User: The target is a Fis family transcriptional regulator from Pseudoalteromonas.

Target sequence: MTKTQKQFDKVLRVNLTRACEEIKDELSEFSWLTHEIDLSKPTTSLKLSCYFKDQLALEQATKNQDTQLVKNIISKKLASIDLTVKKFIFSADNI

Starting minibinder: LSEDEVEDMIDDTDDMIMMLRYGILPLGPGRYAHRPAPRAEAAAAAALGSSRAKMIKKLKKMKKMLKKLKKLLQNQ

Predicted structure:
């Protein structure tokens, strides 16, 4: 990784954690998220997996358009660093 | 000890700080999990946070020394 890639990677990690905090403030049934990125082509490779606490929470979030709220919060945080998400995946935690 | 090895140690130190401060867990190259504590849970962890804060301070001092070492290696 180059110095610029390392700095971008750190900024991305903090921004996504801030987004996750904001989502949890708005949606009590949201649990956590993961991201995957190829830093050699960051504008076309960012994938997010967003987890609700269980299958019922996921179904309610989909019905209530809460998954769109999650996308909006994340996209707003990432706009400050000129980054867009290639793919969102919404899942339930498996307990 | 090479400049590249020192840079790797700096990166490892940063990853540990980010885990302790933000709840960011590395899963592999370019892959991270984000499990920040809820705001109320973060307040309740204040006593545990004192030990965590001391460890973060030690890691920041280590990072500062590694950056000085890197600068010395660059000047050879």
């Amino acid at each position: 990784m180059t110095k610029t890639q390392k700095q971008f990677d750190k900024v991305l990690r903090v921004n996504l954690t801030r987004a996750c905090e904001e989502i949890k403030d708005e949606l009590s049934e949201f649990s956590w998220l993961t991201h995957e990125i190829d830093l050699s082509k960051p504008t076309t490779s960012l994938k997010l997996s967003c987890y609700f606490k269980d299958q019922l929470a996921l179904e309610q979030a989909t019905k209530n358009q809460d998954t769109q709220l999650v996308k909006n919060i994340i996209s707003k945080k990432l706009a400050s660093i000129d980054l867009t998400v290639k793919k969102f995946i919404f899942s339930a935690d498996n307990i | 000890l090479s400049e590249d090895e020192v840079e790797d140690m700096i990166d490892d130190t940063d990853d540990m700080i980010m885990m302790l401060r933000y709840g960011i867990l590395p899963l592999g190259p370019g892959r991270y999990a984000h499990r920040p504590a809820p705001r109320a849970e973060a307040a309740a962890a204040a006593a545990l946070g004192s030990s965590r804060a001391k460890m973060i301070k030690k890691l920041k001092k280590m990072k500062k020394m590694l950056k000085k070492l890197k600068k010395l290696l660059q000047n050879q």

Expert: Every structure and effect on binding described here comes from computation rather than experiment.

User: What does R35Q do in the first round?

Expert: Predicted affinity increases greatly, making this the current lead. In a binder loop, Arg35 rests against target Trp32, whereas Gln35 touches target Cys20 and hydrogen-bonds to Glu21 and Lys24. An amide both donates and accepts hydrogen bonds, which probably suits that oppositely charged pair. Elsewhere, binder Asp12 replaces Glu7 and Asp11 as the partner of target Lys6.

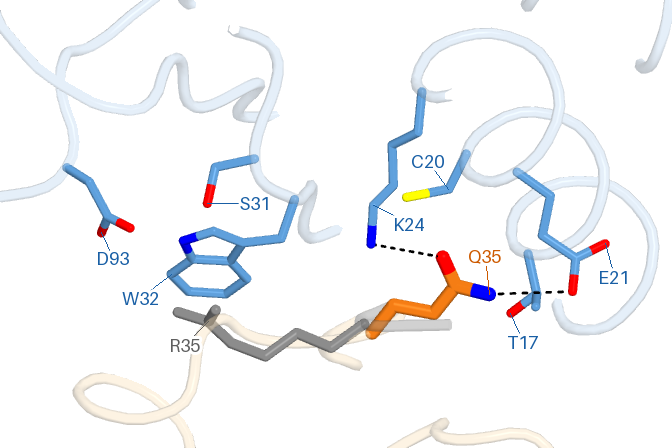
R35Q, with the old side chain gray, the new one orange, and target residues including Cys20, Glu21, Lys24 and Trp32 blue. Each close-up shows one of several predicted models, with close polar atoms joined by dashes; the discussion ignores those that don't recur across predictions.

User: Keeping Gln35, what about Y32M?

Expert: The modelled interface deteriorates sharply. Tyr32, on the binder's second strand, lies against target Arg13 and His35, hydrogen-bonds to Asp9 and pairs with the His35 backbone. Methionine yields no reliable binding pose, perhaps because a flexible chain cannot replace a flat ring.

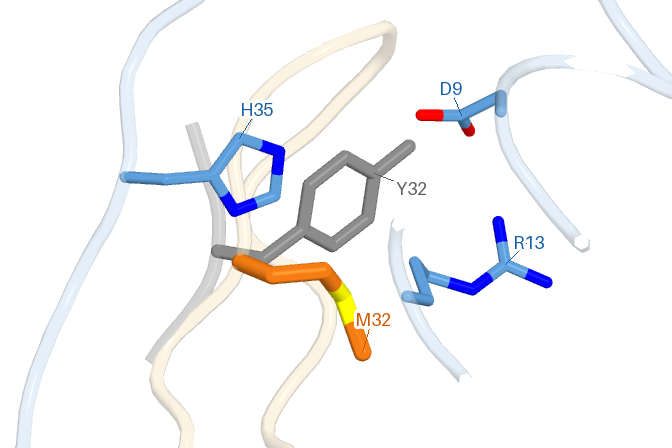
Y32M beside target Asp9, Arg13 and His35.

User: And Y32V?

Expert: It is predicted to be strongly deleterious. Valine generally favors strands, but seems too short to cover target Arg13 and His35 as tyrosine does, and the binder's placement becomes uncertain.

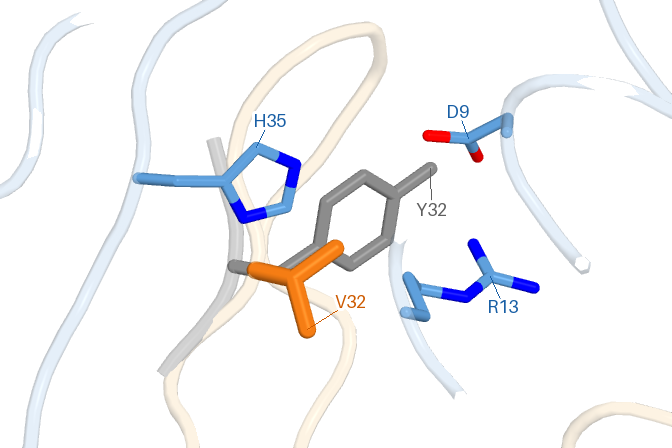
Y32V with target Asp9, Arg13 and His35.

User: How does Y32L fare?

Expert: Predicted affinity decreases steeply. Leucine gives no dependable complex, suggesting that hydrophobic bulk alone cannot reproduce the tyrosine's contacts.

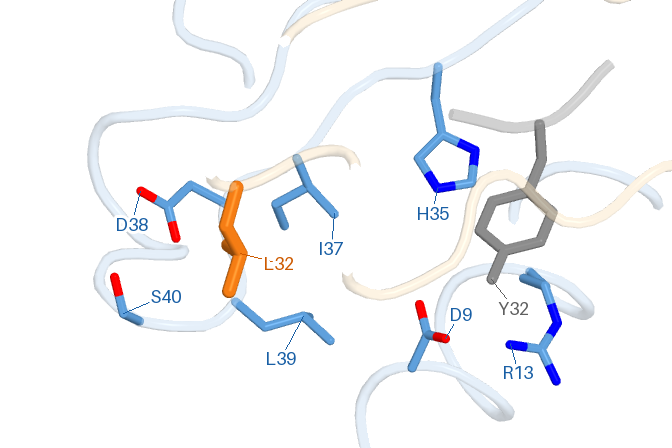
Y32L laid onto the earlier design's pose, near target Asp9, Arg13, His35 and Ile37.

User: What happens next door with A33V?

Expert: The modelled interface deteriorates greatly. Binder Ala33 sits against target Trp32; valine reaches Thr34 as well, but the pose shifts, and binder Asp15 and Met19 lose their packing against the target helix. The branched side chain may need more room than this spot offers.

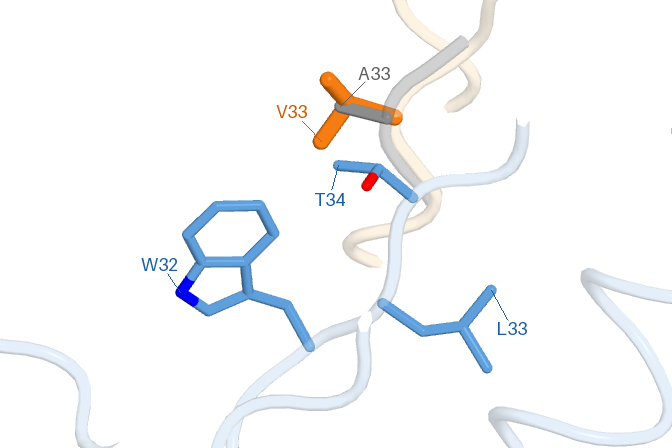
A33V alongside target Trp32, Leu33 and Thr34.

User: And R31Y, on the same strand?

Expert: This substitution is predicted to be highly deleterious. Both side chains contact target Glu36, but tyrosine removes a positive charge beside that acid, and binder Pro36 and Ala40 lose touch with target Trp32. Either change could contribute.

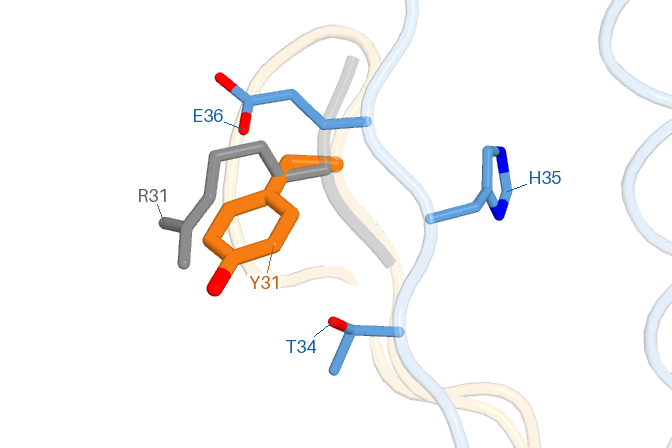
R31Y near target Thr34, His35 and Glu36.

User: What does Y32Q give?

Expert: A large decrease in predicted affinity. Glutamine can form hydrogen bonds, but lacks the ring that lies against target Arg13 and His35, which may be why no convincing pose emerges.

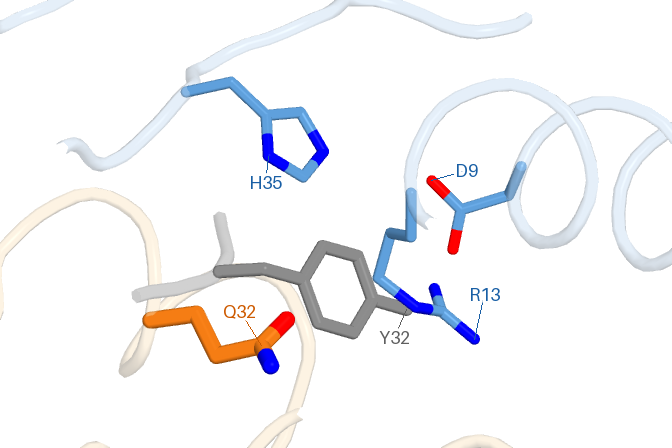
Y32Q next to target Asp9, Arg13 and His35.

User: What about Y32T?

Expert: The modelled interface deteriorates severely. The binder cannot be placed with confidence, and threonine's hydroxyl, held close to the backbone, presumably offers neither tyrosine's reach nor its broad surface.

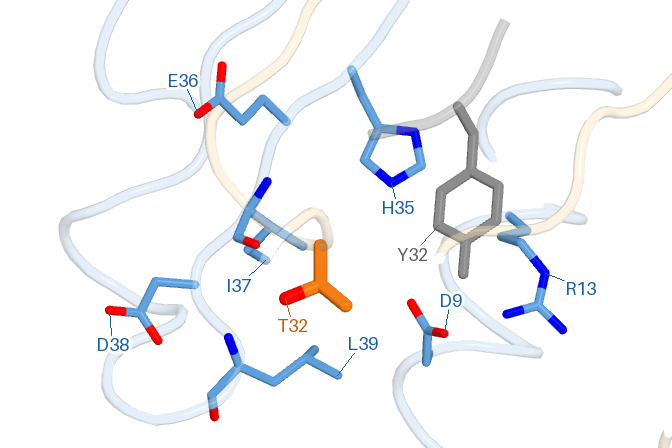
Y32T superimposed on the earlier design's pose, with target residues including Asp9, Arg13 and His35.

User: In the binder's first helix, what does D12F do?

Expert: Predicted affinity decreases. Binder Asp12 forms a salt bridge with target Lys6, while phenylalanine finds no lasting partner. Binder Glu7 and Asp11 take over the lysine, apparently without making up for the change.

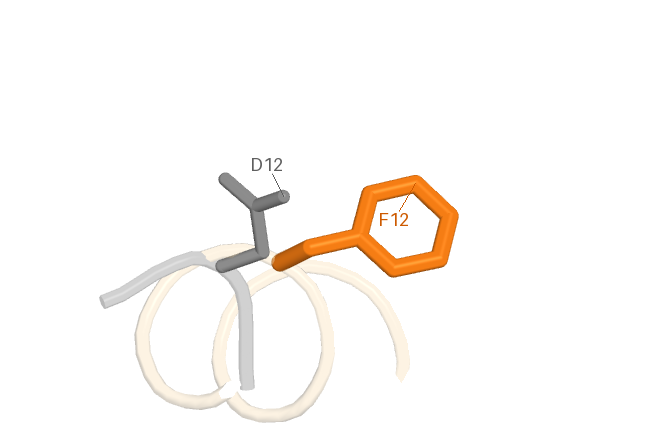
D12F with the old binder laid onto the new pose and no target residue near enough to draw.

User: And M19Y, further along that helix?

Expert: It is predicted to be deleterious. Binder Met19 leans on target Arg13, whereas tyrosine makes no consistent contact, and the helix's salt bridges to target Lys6 rearrange. A flexible methionine may fit along the arginine more easily than a rigid ring.

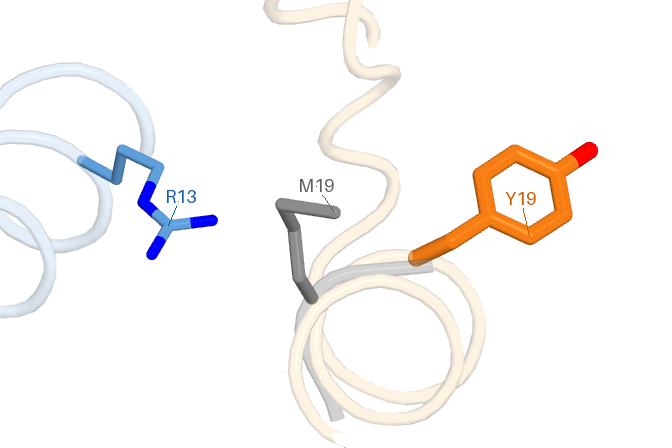
M19Y beside target Arg13.

User: How does the round with H34V go?

Expert: Predicted affinity decreases drastically. His34, on the binder's second strand, nestles among target Arg13, Leu16, Thr17, Cys20 and Leu33, hydrogen-bonds to Thr17 and His35, and pairs with the Leu33 backbone. Valine leaves the pose unresolved, plausibly because it supplies neither the ring nor its polar nitrogens.

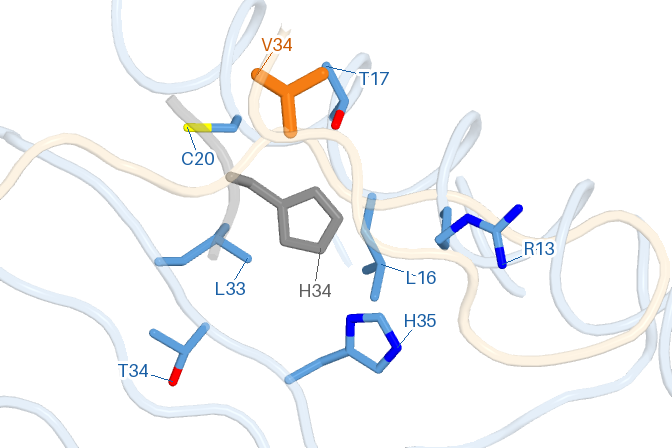
H34V laid onto the earlier design's pose, among target Arg13, Leu16, Thr17, Leu33 and His35.

User: What about Q35M?

Expert: The modelled interface deteriorates markedly. Methionine gives up the binder glutamine's hydrogen bonds to target Glu21 and Lys24 and settles against Trp32, as arginine does. This supports the inference that those polar contacts underlie glutamine's advantage.

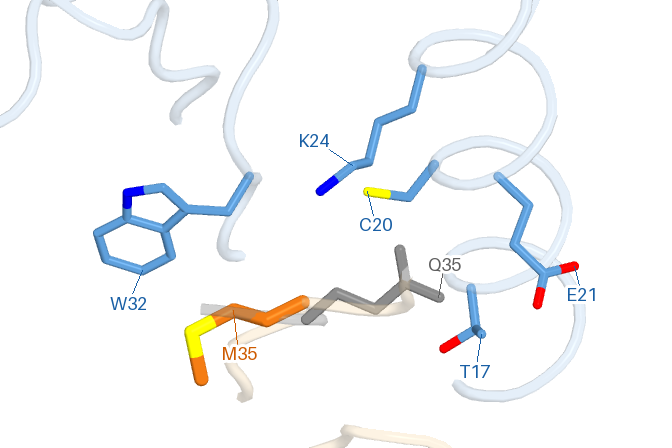
Q35M with target Thr17, Cys20, Glu21, Lys24 and Trp32.

User: And A33E?

Expert: It is predicted to be very deleterious. Alanine fits against target Trp32, but glutamate produces no trustworthy pose. Its charge may matter, though the valine result points to size as a shared problem.

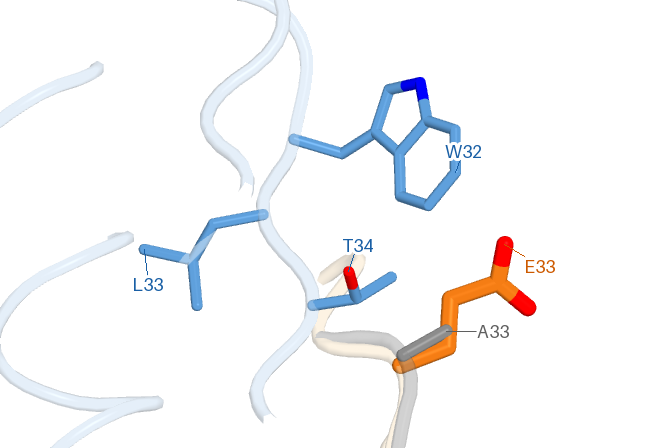
A33E near target Trp32, Leu33 and Thr34.

User: What does A44I do in the binder's second helix?

Expert: The modelled interface improves, and A44I joins R35Q in the current lead. Binder Ala44 has no stable contact, whereas isoleucine reaches target Trp32, probably covering more of its hydrophobic ring. Binder Leu27 also comes into contact with target Thr34.

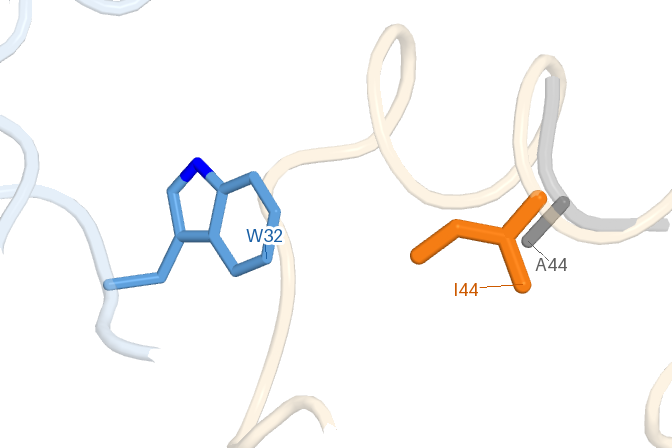
A44I beside target Trp32.

User: On that background, what about I24R?

Expert: Predicted affinity decreases sharply. Ile24, on the binder's first strand, tucks against target Arg13 and Thr17; with arginine, no credible arrangement appears. A long, positive side chain could both crowd this site and repel target Arg13.

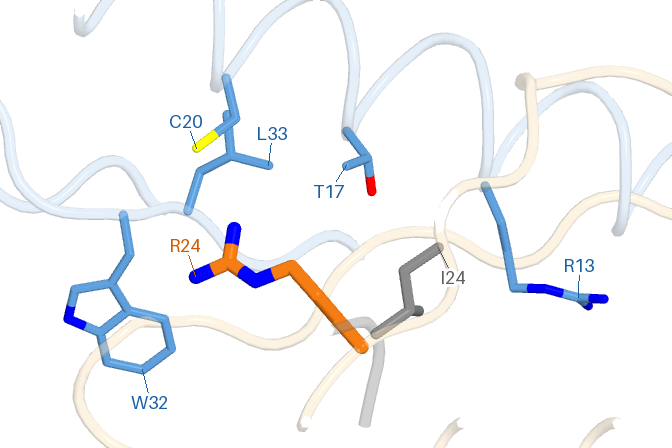
I24R overlaid on the earlier design's pose, near target Arg13, Thr17 and Cys20.

User: And D15Y?

Expert: It is predicted to be roughly neutral, so the current lead stays. In the binder's first helix, Asp15 forms a salt bridge with target Lys10; tyrosine instead hydrogen-bonds to that lysine's backbone and lies against it and target Arg13. Binder Tyr32 meanwhile loses contact with target Asp9, and the gains and losses seem to cancel.

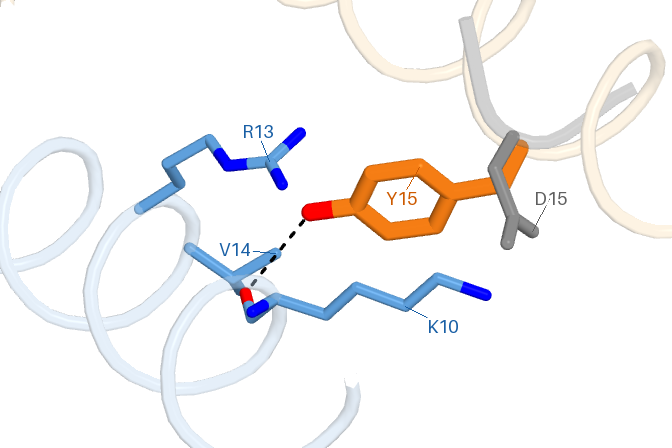
D15Y with target Lys10, Arg13 and Val14.

User: Which design ranks best overall?

Expert: R35Q+A44I, with a confidently modelled interface and far higher predicted affinity than the start.

Its sequence: LSEDEVEDMIDDTDDMIMMLRYGILPLGPGRYAHQPAPRAEAAIAAALGSSRAKMIKKLKKMKKMLKKLKKLLQNQ

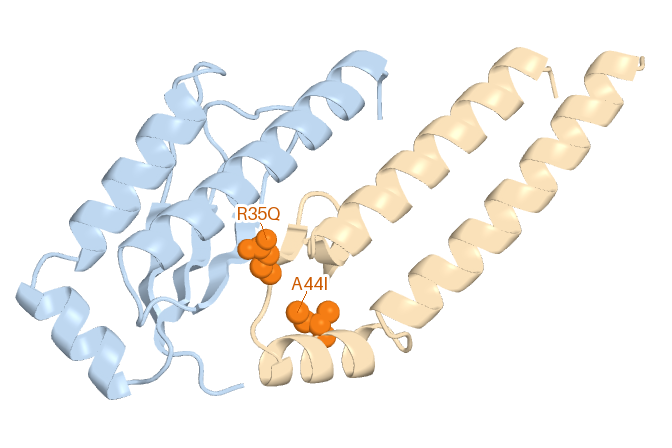
The whole final complex, with the target pale blue, the binder pale orange, and the R35Q+A44I side chains as orange spheres.

User: What does this target want from a binder?

Expert: The predictions favor a binder strand that pairs with the target backbone at Leu33 and His35, carrying Tyr32, a small Ala33 and a hydrogen-bonding His34. Every nonaromatic replacement tried for binder Tyr32 is strongly disfavored, although none separates the ring's role from the hydroxyl's. On either side, the models prefer binder Arg31 beside target Glu36, and the amide of binder Gln35 at target Glu21 and Lys24.

Around that core, they favor hydrophobic binder side chains: Ile44 against target Trp32, Ile24 against target Arg13 and Thr17, and Met19 along target Arg13. Acidic binder Asp12 suits target Lys6, while binder position 15 accepts aspartate or tyrosine.

In the binder, the predictions argue against enlarging Ala33, removing the rings at 32 or 34, losing the amide at 35, placing arginine at 24, or introducing the aromatic residues tried at 12, 19 and 31.